# Side-chain replacements in a minibinder against MocC

The target is the rhizopine catabolism protein MocC from Pseudomonadota. Its site combines a strand available for backbone pairing, the loop that follows it, and neighbouring helices.

Target sequence: MAQRWASRINHVHCKDVRADVLADVKNRKTSFLDAVLSGVFTVPGDGCVDYPPIMRLLKAQDYHGWLVVEAEQDPAIAHPLTYARLGYNNLSRLARDAGLI

Starting minibinder, 79 residues: QRYSSPTFPFRSSGNGALLMAFIRVVPSDPAAVRDNIREYEQVVRFFRERGDDVRAEFSSEIDDDGRLRYVVEIEARKR

Backbone model:
Amino acid sequence: MAQRWASRINHVHCKDVRADVLADVKNRKTSFLDAVLSGVFTVPGDGCVDYPPIMRLLKAQDYHGWLVVEAEQDPAIAHPLTYARLGYNNLSRLARDAGLI
Amino acid sequence: QRYSSPTFPFRSSGNGALLMAFIRVVPSDPAAVRDNIREYEQVVRFFRERGDDVRAEFSSEIDDDGRLRYVVEIEARKR
């Protein structure tokens, strides 16, 4: 990404997905909200997204904005405190390892 | 129905990026929103005990199938 995008972007929303659930969701062509309820979305570091290269790219672009732990989950299948803590801790570690924070 | 996105004036307080959380809790059973209040309070407390500014908002959405969904959004922003 060019230097100019870094000065205009102030929030990066960090999500993750479970690969096996994602394949099933794609095969059924479910709605976005039904995909959320299936448990396909999770917190950063808990799924299949390869975050270390992404964090290194943000560091290389001298990103100074927000890194946002984002999850859209059903509390019936994803305990809110457990996942909030997991995602926050994971993203903190990932960002720190890359020198972003 | 209303989409509530995180709103935060840009403030760089030093070197490097800043961390926040935006958690959307989407109950499969709309009637259970009230029953899950303790879980929402636990998330709010977890972030507040770390010194974060925390907002929580209830909203509703209509999905692609026309069904009503209730959404609880919890935004925690590191000071």
């Amino acid at each position: 990404m060019a230097q100019r995008w870094a000065s205009r972007i102030n929030h990066v929303h960090c999500k993750d997905v479970r690969a096996d659930v994602l394949a099933d969701v794609k095969n059924r062509k479910t709605s976005f909200l039904d995909a959320v309820l299936s448990g396909v979305f999770t917190v950063p570091g808990d799924g299949c997204v390869d975050y270390p290269p992404i964090m290194r790219l943000l560091k290389a672009q001298d990103y100074h904005g927000w890194l946002v732990v984002e999850a859209e989950q059903d509390p019936a299948i994803a305990h809110p405190l457990t996942y909030a803590r997991l995602g926050y801790n994971n993203l903190s570690r990932l960002a720190r390892d890359a020198g972003l924070i | 129905q209303r989409y509530s996105s995180p709103t935060f004036p840009f403030r760089s307080s030093g070197n490097g990026a800043l961390l926040m959380a935006f958690i959307r809790v989407v109950p499969s059973d709309p009637a259970a929103v009230r029953d899950n209040i303790r879980e929402y309070e636990q998330v709010v407390r977890f972030f507040r005990e770390r010194g974060d500014d925390v907002r929580a908002e209830f909203s509703s959405e209509i999905d692609d199938d026309g069904r009503l969904r209730y959404v609880v959004e919890i935004e925690a922003r590191k000071r």

At the start, the binder's first strand, Leu18 to Val26, pairs with the target backbone from Gly65 to Gln73. The binder's helix lies against target residues His79 to Tyr88, while its second and third strands approach target Leu33 and Asp34. All structures and changes in binding described here are computed predictions, with no measurement behind them. Each design is made from the current lead, initially the starting sequence, and compared with it.

## R24M/F46Y

With R24M/F46Y, predicted binding is essentially unchanged, and the lead stays. On the first strand, Met24 gives up arginine's salt bridge to target Glu72 but keeps the packing and backbone hydrogen bonds. On the helix, Tyr46 meets target Leu81 and Arg85 as phenylalanine does. The pose shifts: binder Ala17 loses its contacts and Phe10 reaches target Trp66. The salt bridge appears dispensable here.

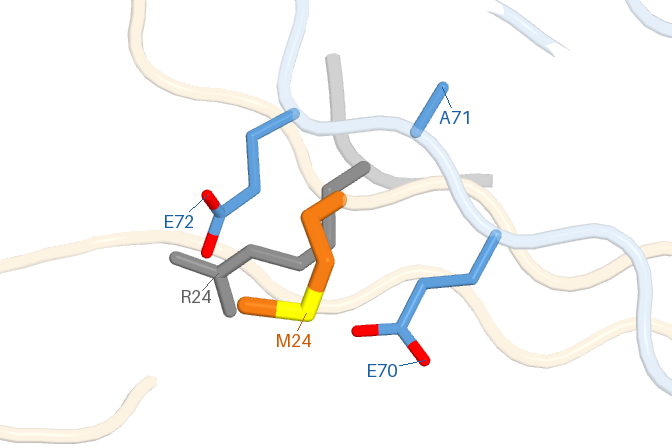
R24M beside target Glu70, Ala71 and Glu72, with the old side chain gray, the new one orange and target residues blue. The close-ups each come from a single predicted structure, whose polar contacts are dashed; the text follows the consensus of the predictions, so the two can differ.

## L18Y/L19F/S28T/E39S

The L18Y/L19F/S28T/E39S design is predicted to bind worse. In the lead, binder Leu19 sits among target Leu67, Tyr88, Leu91 and Ser92, and binder Ser28 hydrogen-bonds to target Asp74. Extra bulk could disturb either spot, but the new complex cannot be modelled reliably, so the cause stays open.

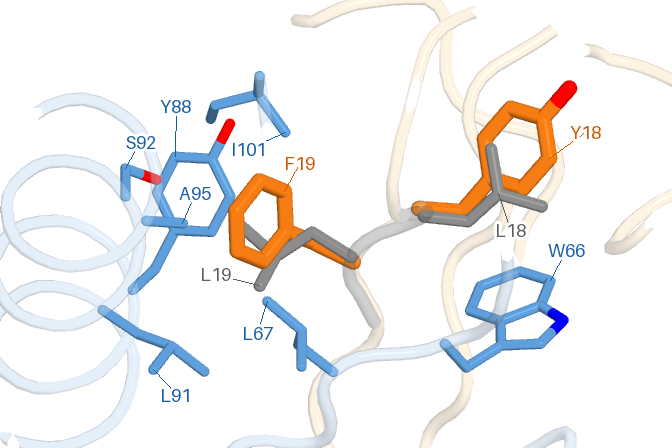
L18Y and L19F near target Trp66, Leu67, Tyr88 and Leu91.

## M20Y/F46Q

Predicted binding is much weaker with M20Y/F46Q. The lead's Met20 rests on target Trp66 and Val68, and its Phe46 on Leu81 and Arg85. A rigid ring may fit poorly at the first position, and glutamine offers less nonpolar surface at the second. No dependable pose is available to check either idea.

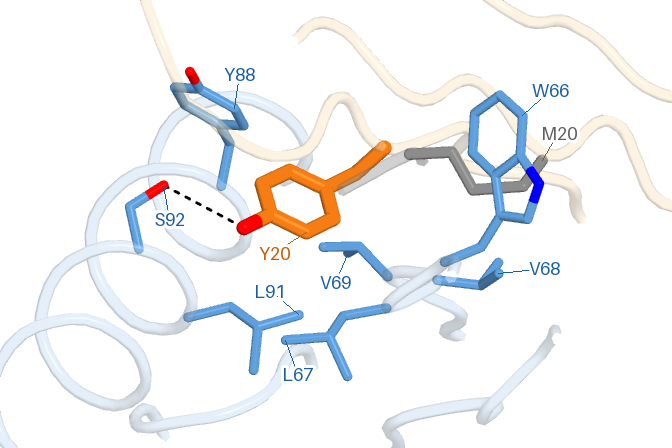
M20Y with target Trp66, Leu67, Val68 and Val69.

## M20K/R24Q/Q42E/D63M

M20K/R24Q/Q42E/D63M gives a poorer predicted binder. Every replacement alters charge at an interface position, and the binder's placement becomes uncertain. Putting lysine beside nonpolar target Trp66 and Val68 is a plausible cost, though it cannot be separated from the others.

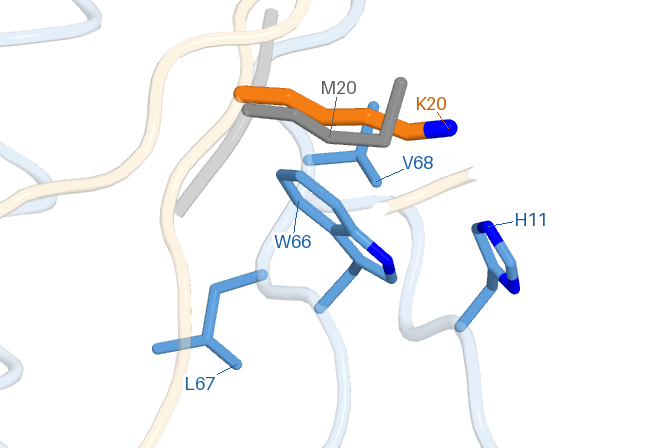
M20K near target His11, Trp66 and Val68.

## L18F/D64E/R67T/R69S

Predicted binding is reduced by L18F/D64E/R67T/R69S. In the lead, Leu18 touches target Trp66, Arg69 touches target Leu33, and Arg67 forms a salt bridge with target Asp34. Removing both arginines may leave this part of the binder too acidic to face Asp34, but the modelled pose is too uncertain to tell.

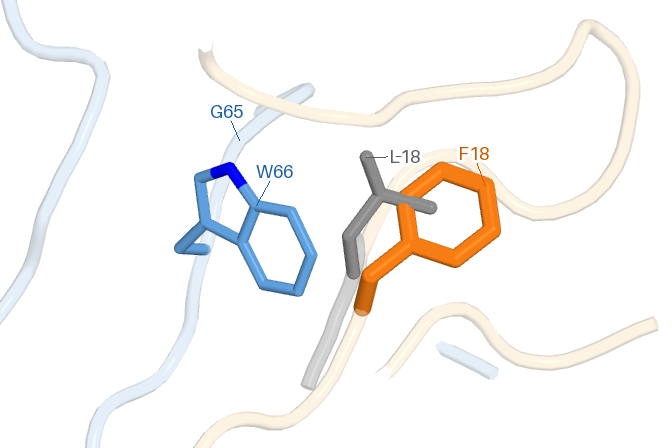
L18F beside target Gly65 and Trp66.

## E39G

On its own, E39G makes predicted binding weaker. Glu39, on the binder helix, lies against target His79 and Pro80, whereas glycine only grazes Pro80 and Leu81. Binder Val25 also loses target Pro80, and binder Phe47 loses Ala84. A side chain here probably helps seat the helix, which glycine may also destabilize.

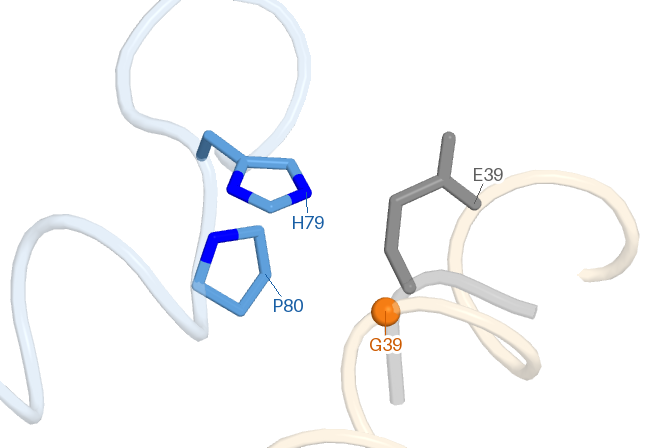
E39G next to target His79 and Pro80.

## S12P/D65K

S12P/D65K is predicted to bind better and becomes the current lead. Asp65, in a binder loop, holds a negative charge close to target Asp34, and lysine turns that repulsion into a salt bridge. Binder position 12 only brushes target His64 before and after. The charge reversal is the likelier explanation, although proline could help by stiffening its loop.

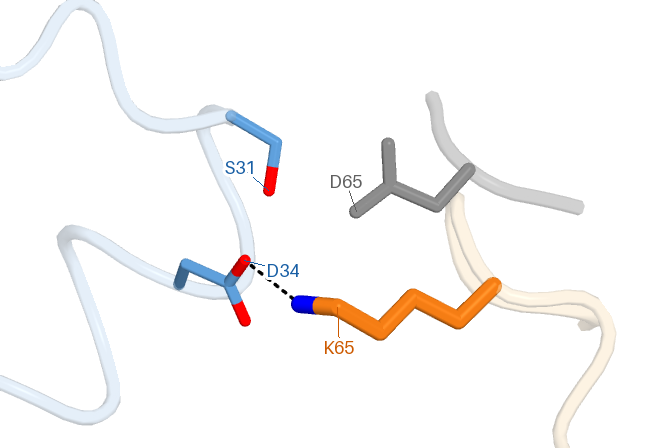
D65K with target Ser31 and Asp34.

## A17M/F22I

The A17M/F22I design is far inferior by the score. Met17, just before the first strand, reaches target Ile101 but lacks alanine's backbone hydrogen bond to Leu100. Within the strand, Ile22 packs against target Val68 instead of Glu70 and loses the backbone bond to Ala71. Binder Val25 and Gln42 also lose contacts with the target helix, suggesting a generally poorer fit.

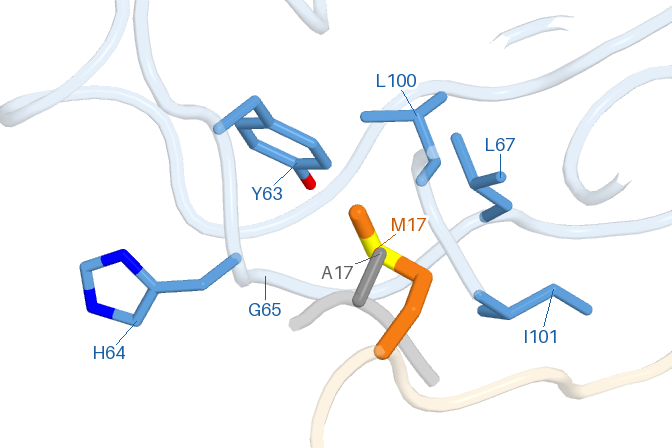
A17M among target Tyr63, Leu67, Leu100 and Ile101.

## G16R

Predicted binding is improved by G16R, which is carried forward. The binder's loop glycine makes only glancing contact with target Tyr63, His64 and Leu100. Arginine lies against target Ile101 and hydrogen-bonds to its backbone. A long side chain with hydrogen-bond donors seems to exploit a surface that glycine cannot reach.

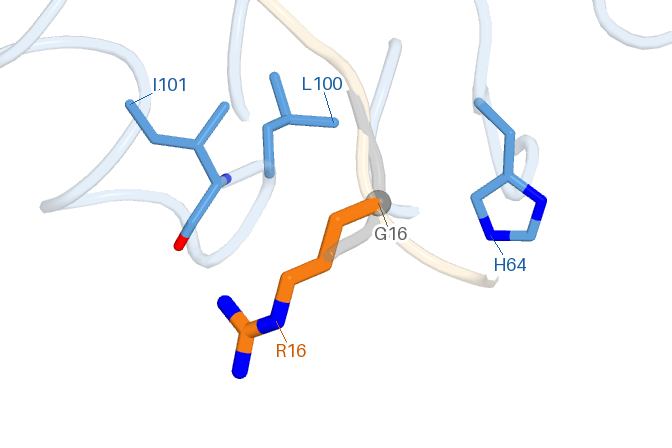
G16R near target His64, Leu100 and Ile101.

## P27R/S28N/R77E

P27R/S28N/R77E yields a much poorer predicted binder. Arg27, in the loop after the first strand, gains a salt bridge to target Asp74, but Asn28 loses serine's hydrogen bonds to that same residue. Binder Glu77 still touches target Trp66. Binder Phe22, Ile23 and Val25 all lose contacts, so the new charge pair apparently cannot offset a loosened strand and loop.

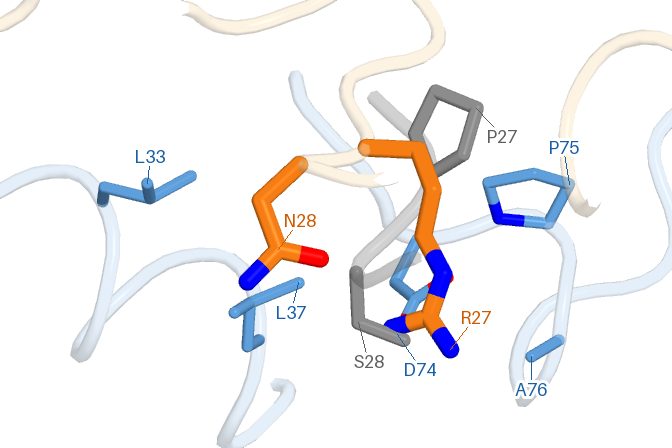
P27R and S28N with target Leu37, Asp74 and Pro75.

## L19Y/V25S/V43L

With L19Y/V25S/V43L, predicted binding is greatly reduced. Tyrosine brings bulk and a hydroxyl into the largely nonpolar surroundings of binder Leu19. Serine removes the hydrophobic group facing target Pro75 and Pro80, and Leu43 enlarges a helix residue facing target Pro80 and Leu81. Any of these could hurt, and no trustworthy pose distinguishes them.

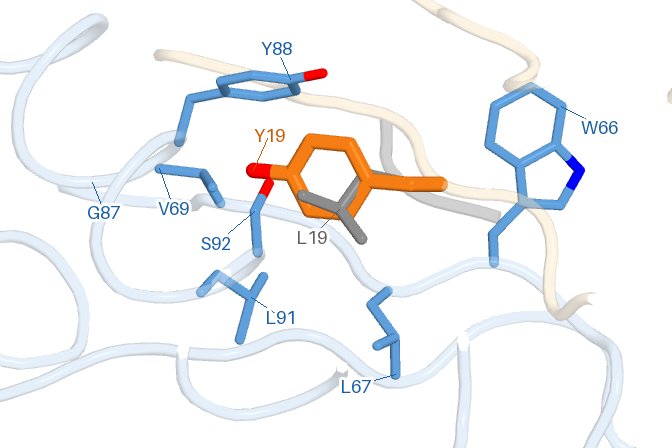
L19Y among target Leu67, Tyr88, Leu91 and Ser92.

## M20A

The single replacement M20A is predicted to bind worse. Alanine preserves the backbone bonds to target Leu67 and Val69 and still touches Trp66, but falls short of Val68. Binder Ile23 also loses target Ala71. With the pairing intact, reduced side-chain packing is the probable cost.

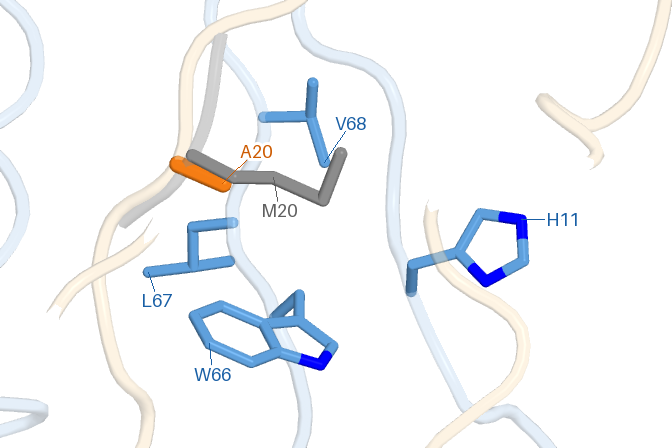
M20A beside target Trp66, Leu67 and Val68.

## F8L/F22E/S28L

Predicted binding is far weaker for F8L/F22E/S28L. Binder Glu22 puts a negative charge beside target Glu70 and loses the backbone bond to Ala71. Binder Leu28 touches target Leu33 and Leu37 but gives up the hydrogen bonds to Asp74. Binder position 8 has no lasting contact either way, which points toward the other two replacements.

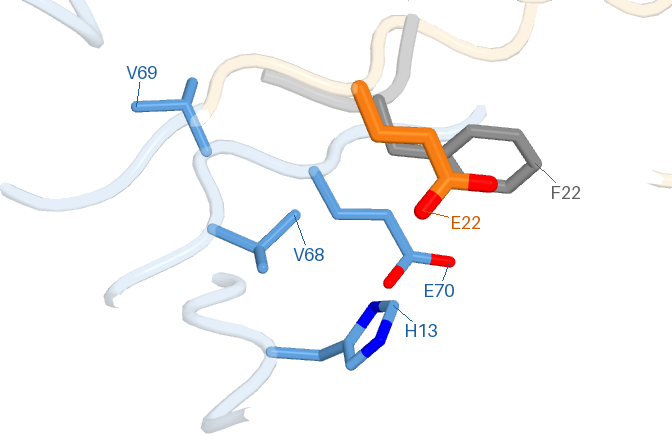
F22E with target His13, Val68, Val69 and Glu70.

## R11K/N15G/V25Y

R11K/N15G/V25Y is a better predicted binder and takes over as the current lead. On the first strand, Tyr25 keeps target Pro80 but releases Pro75. Binder Tyr40 now meets both prolines, and binder Phe46 reaches target Tyr88. In the binder loop, Lys11 loses arginine's contact with target Asn10, and position 15 stays peripheral. Better seating of the helix may explain the gain, though no replacement is isolated.

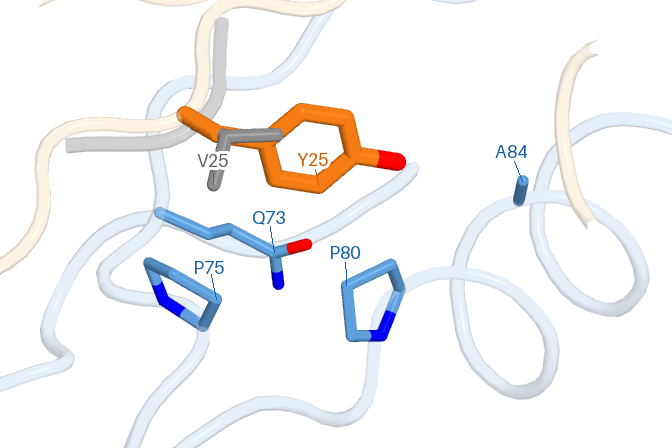
V25Y near target Gln73, Pro75, Pro80 and Ala84.

## F22Q/V26T/E39N

F22Q/V26T/E39N leaves predicted binding about the same and is not kept. Binder Gln22 loses the ring's packing against target Glu70, while binder Thr26 trades target Val36 for Leu33. Both retain their backbone bonds. Binder Asn39 adds a hydrogen bond to target His79 and still touches Pro80, so gains and losses may cancel.

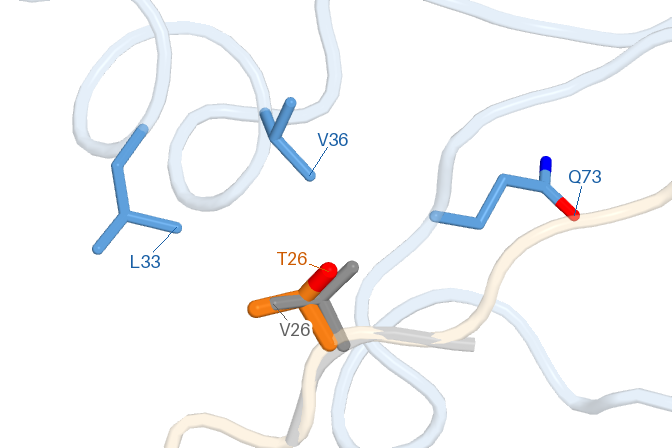
V26T with target Leu33, Val36 and Gln73.

## M20A/I23L/E39N/D52F

Predicted binding is stronger with M20A/I23L/E39N/D52F, making it the current lead. On the second strand, Phe52 reaches target Tyr88, where aspartate has no stable contact. Binder Asn39 again hydrogen-bonds to target His79, and binder Leu23 keeps target Ala84 but loses Ala71. Binder Ala20, unfavorable alone, here touches both target Trp66 and Val68. The new aromatic packing and hydrogen bond plausibly outweigh losses such as the salt bridge from binder Arg67 to target Asp34, but the credit belongs to the set.

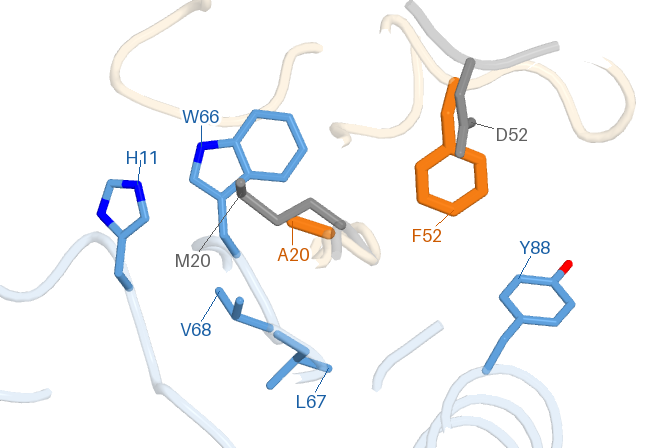
M20A and D52F with target Trp66, Val68 and Tyr88.

## What MocC wants from a binder

The best design overall carries R11K/S12P/N15G/G16R/M20A/I23L/V25Y/E39N/D52F/D65K. Its predicted binding is far stronger than that of the start, and its interface is modelled with confidence.

Final sequence: QRYSSPTFPFKPSGGRALLAAFLRYVPSDPAAVRDNIRNYEQVVRFFRERGFDVRAEFSSEIDDKGRLRYVVEIEARKR

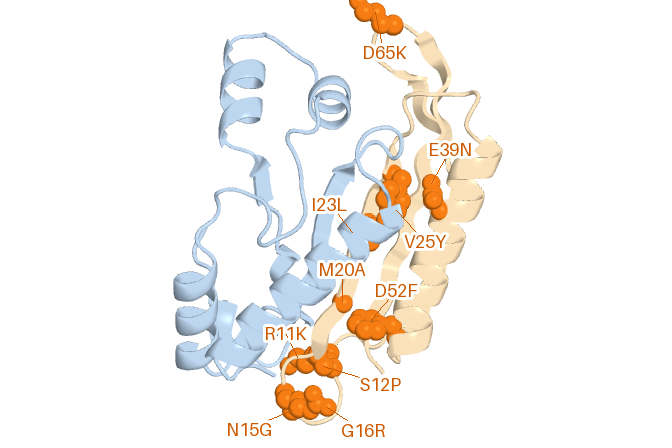
The final complex, with the target pale blue, the binder pale orange and side chains that differ from the start as orange spheres.

The predictions favor a binder strand, positions 18 to 26, that stays paired with the target backbone from Gly65 to Gln73. They favor keeping binder Leu19 against target Tyr88 and Leu91, and binder Ser28 hydrogen-bonded to target Asp74. Every design replacing either fares worse, although always alongside other replacements. Binder position 20 appears to suit methionine, or alanine where it still reaches target Val68.

Along the target helix, the predictions favor broad hydrophobic coverage: binder Tyr25, Tyr40 and Val43 around target Pro80, and binder Phe46, Phe47 and Phe52 around target Tyr88. Binder position 39 suits a polar side chain, such as asparagine, that reaches target His79 and Pro80. Basic residues at binder positions 16 and 65 accompany predicted gains, though neither keeps a steady contact in the final model.

The predictions disfavor glycine at binder position 39 and, less directly, lysine or tyrosine at 20 and acids at 22 or 65, facing target Glu70 and Asp34. Designs that gain a side-chain contact while giving up hydrogen bonds at either end of the paired strand are also predicted to bind worse.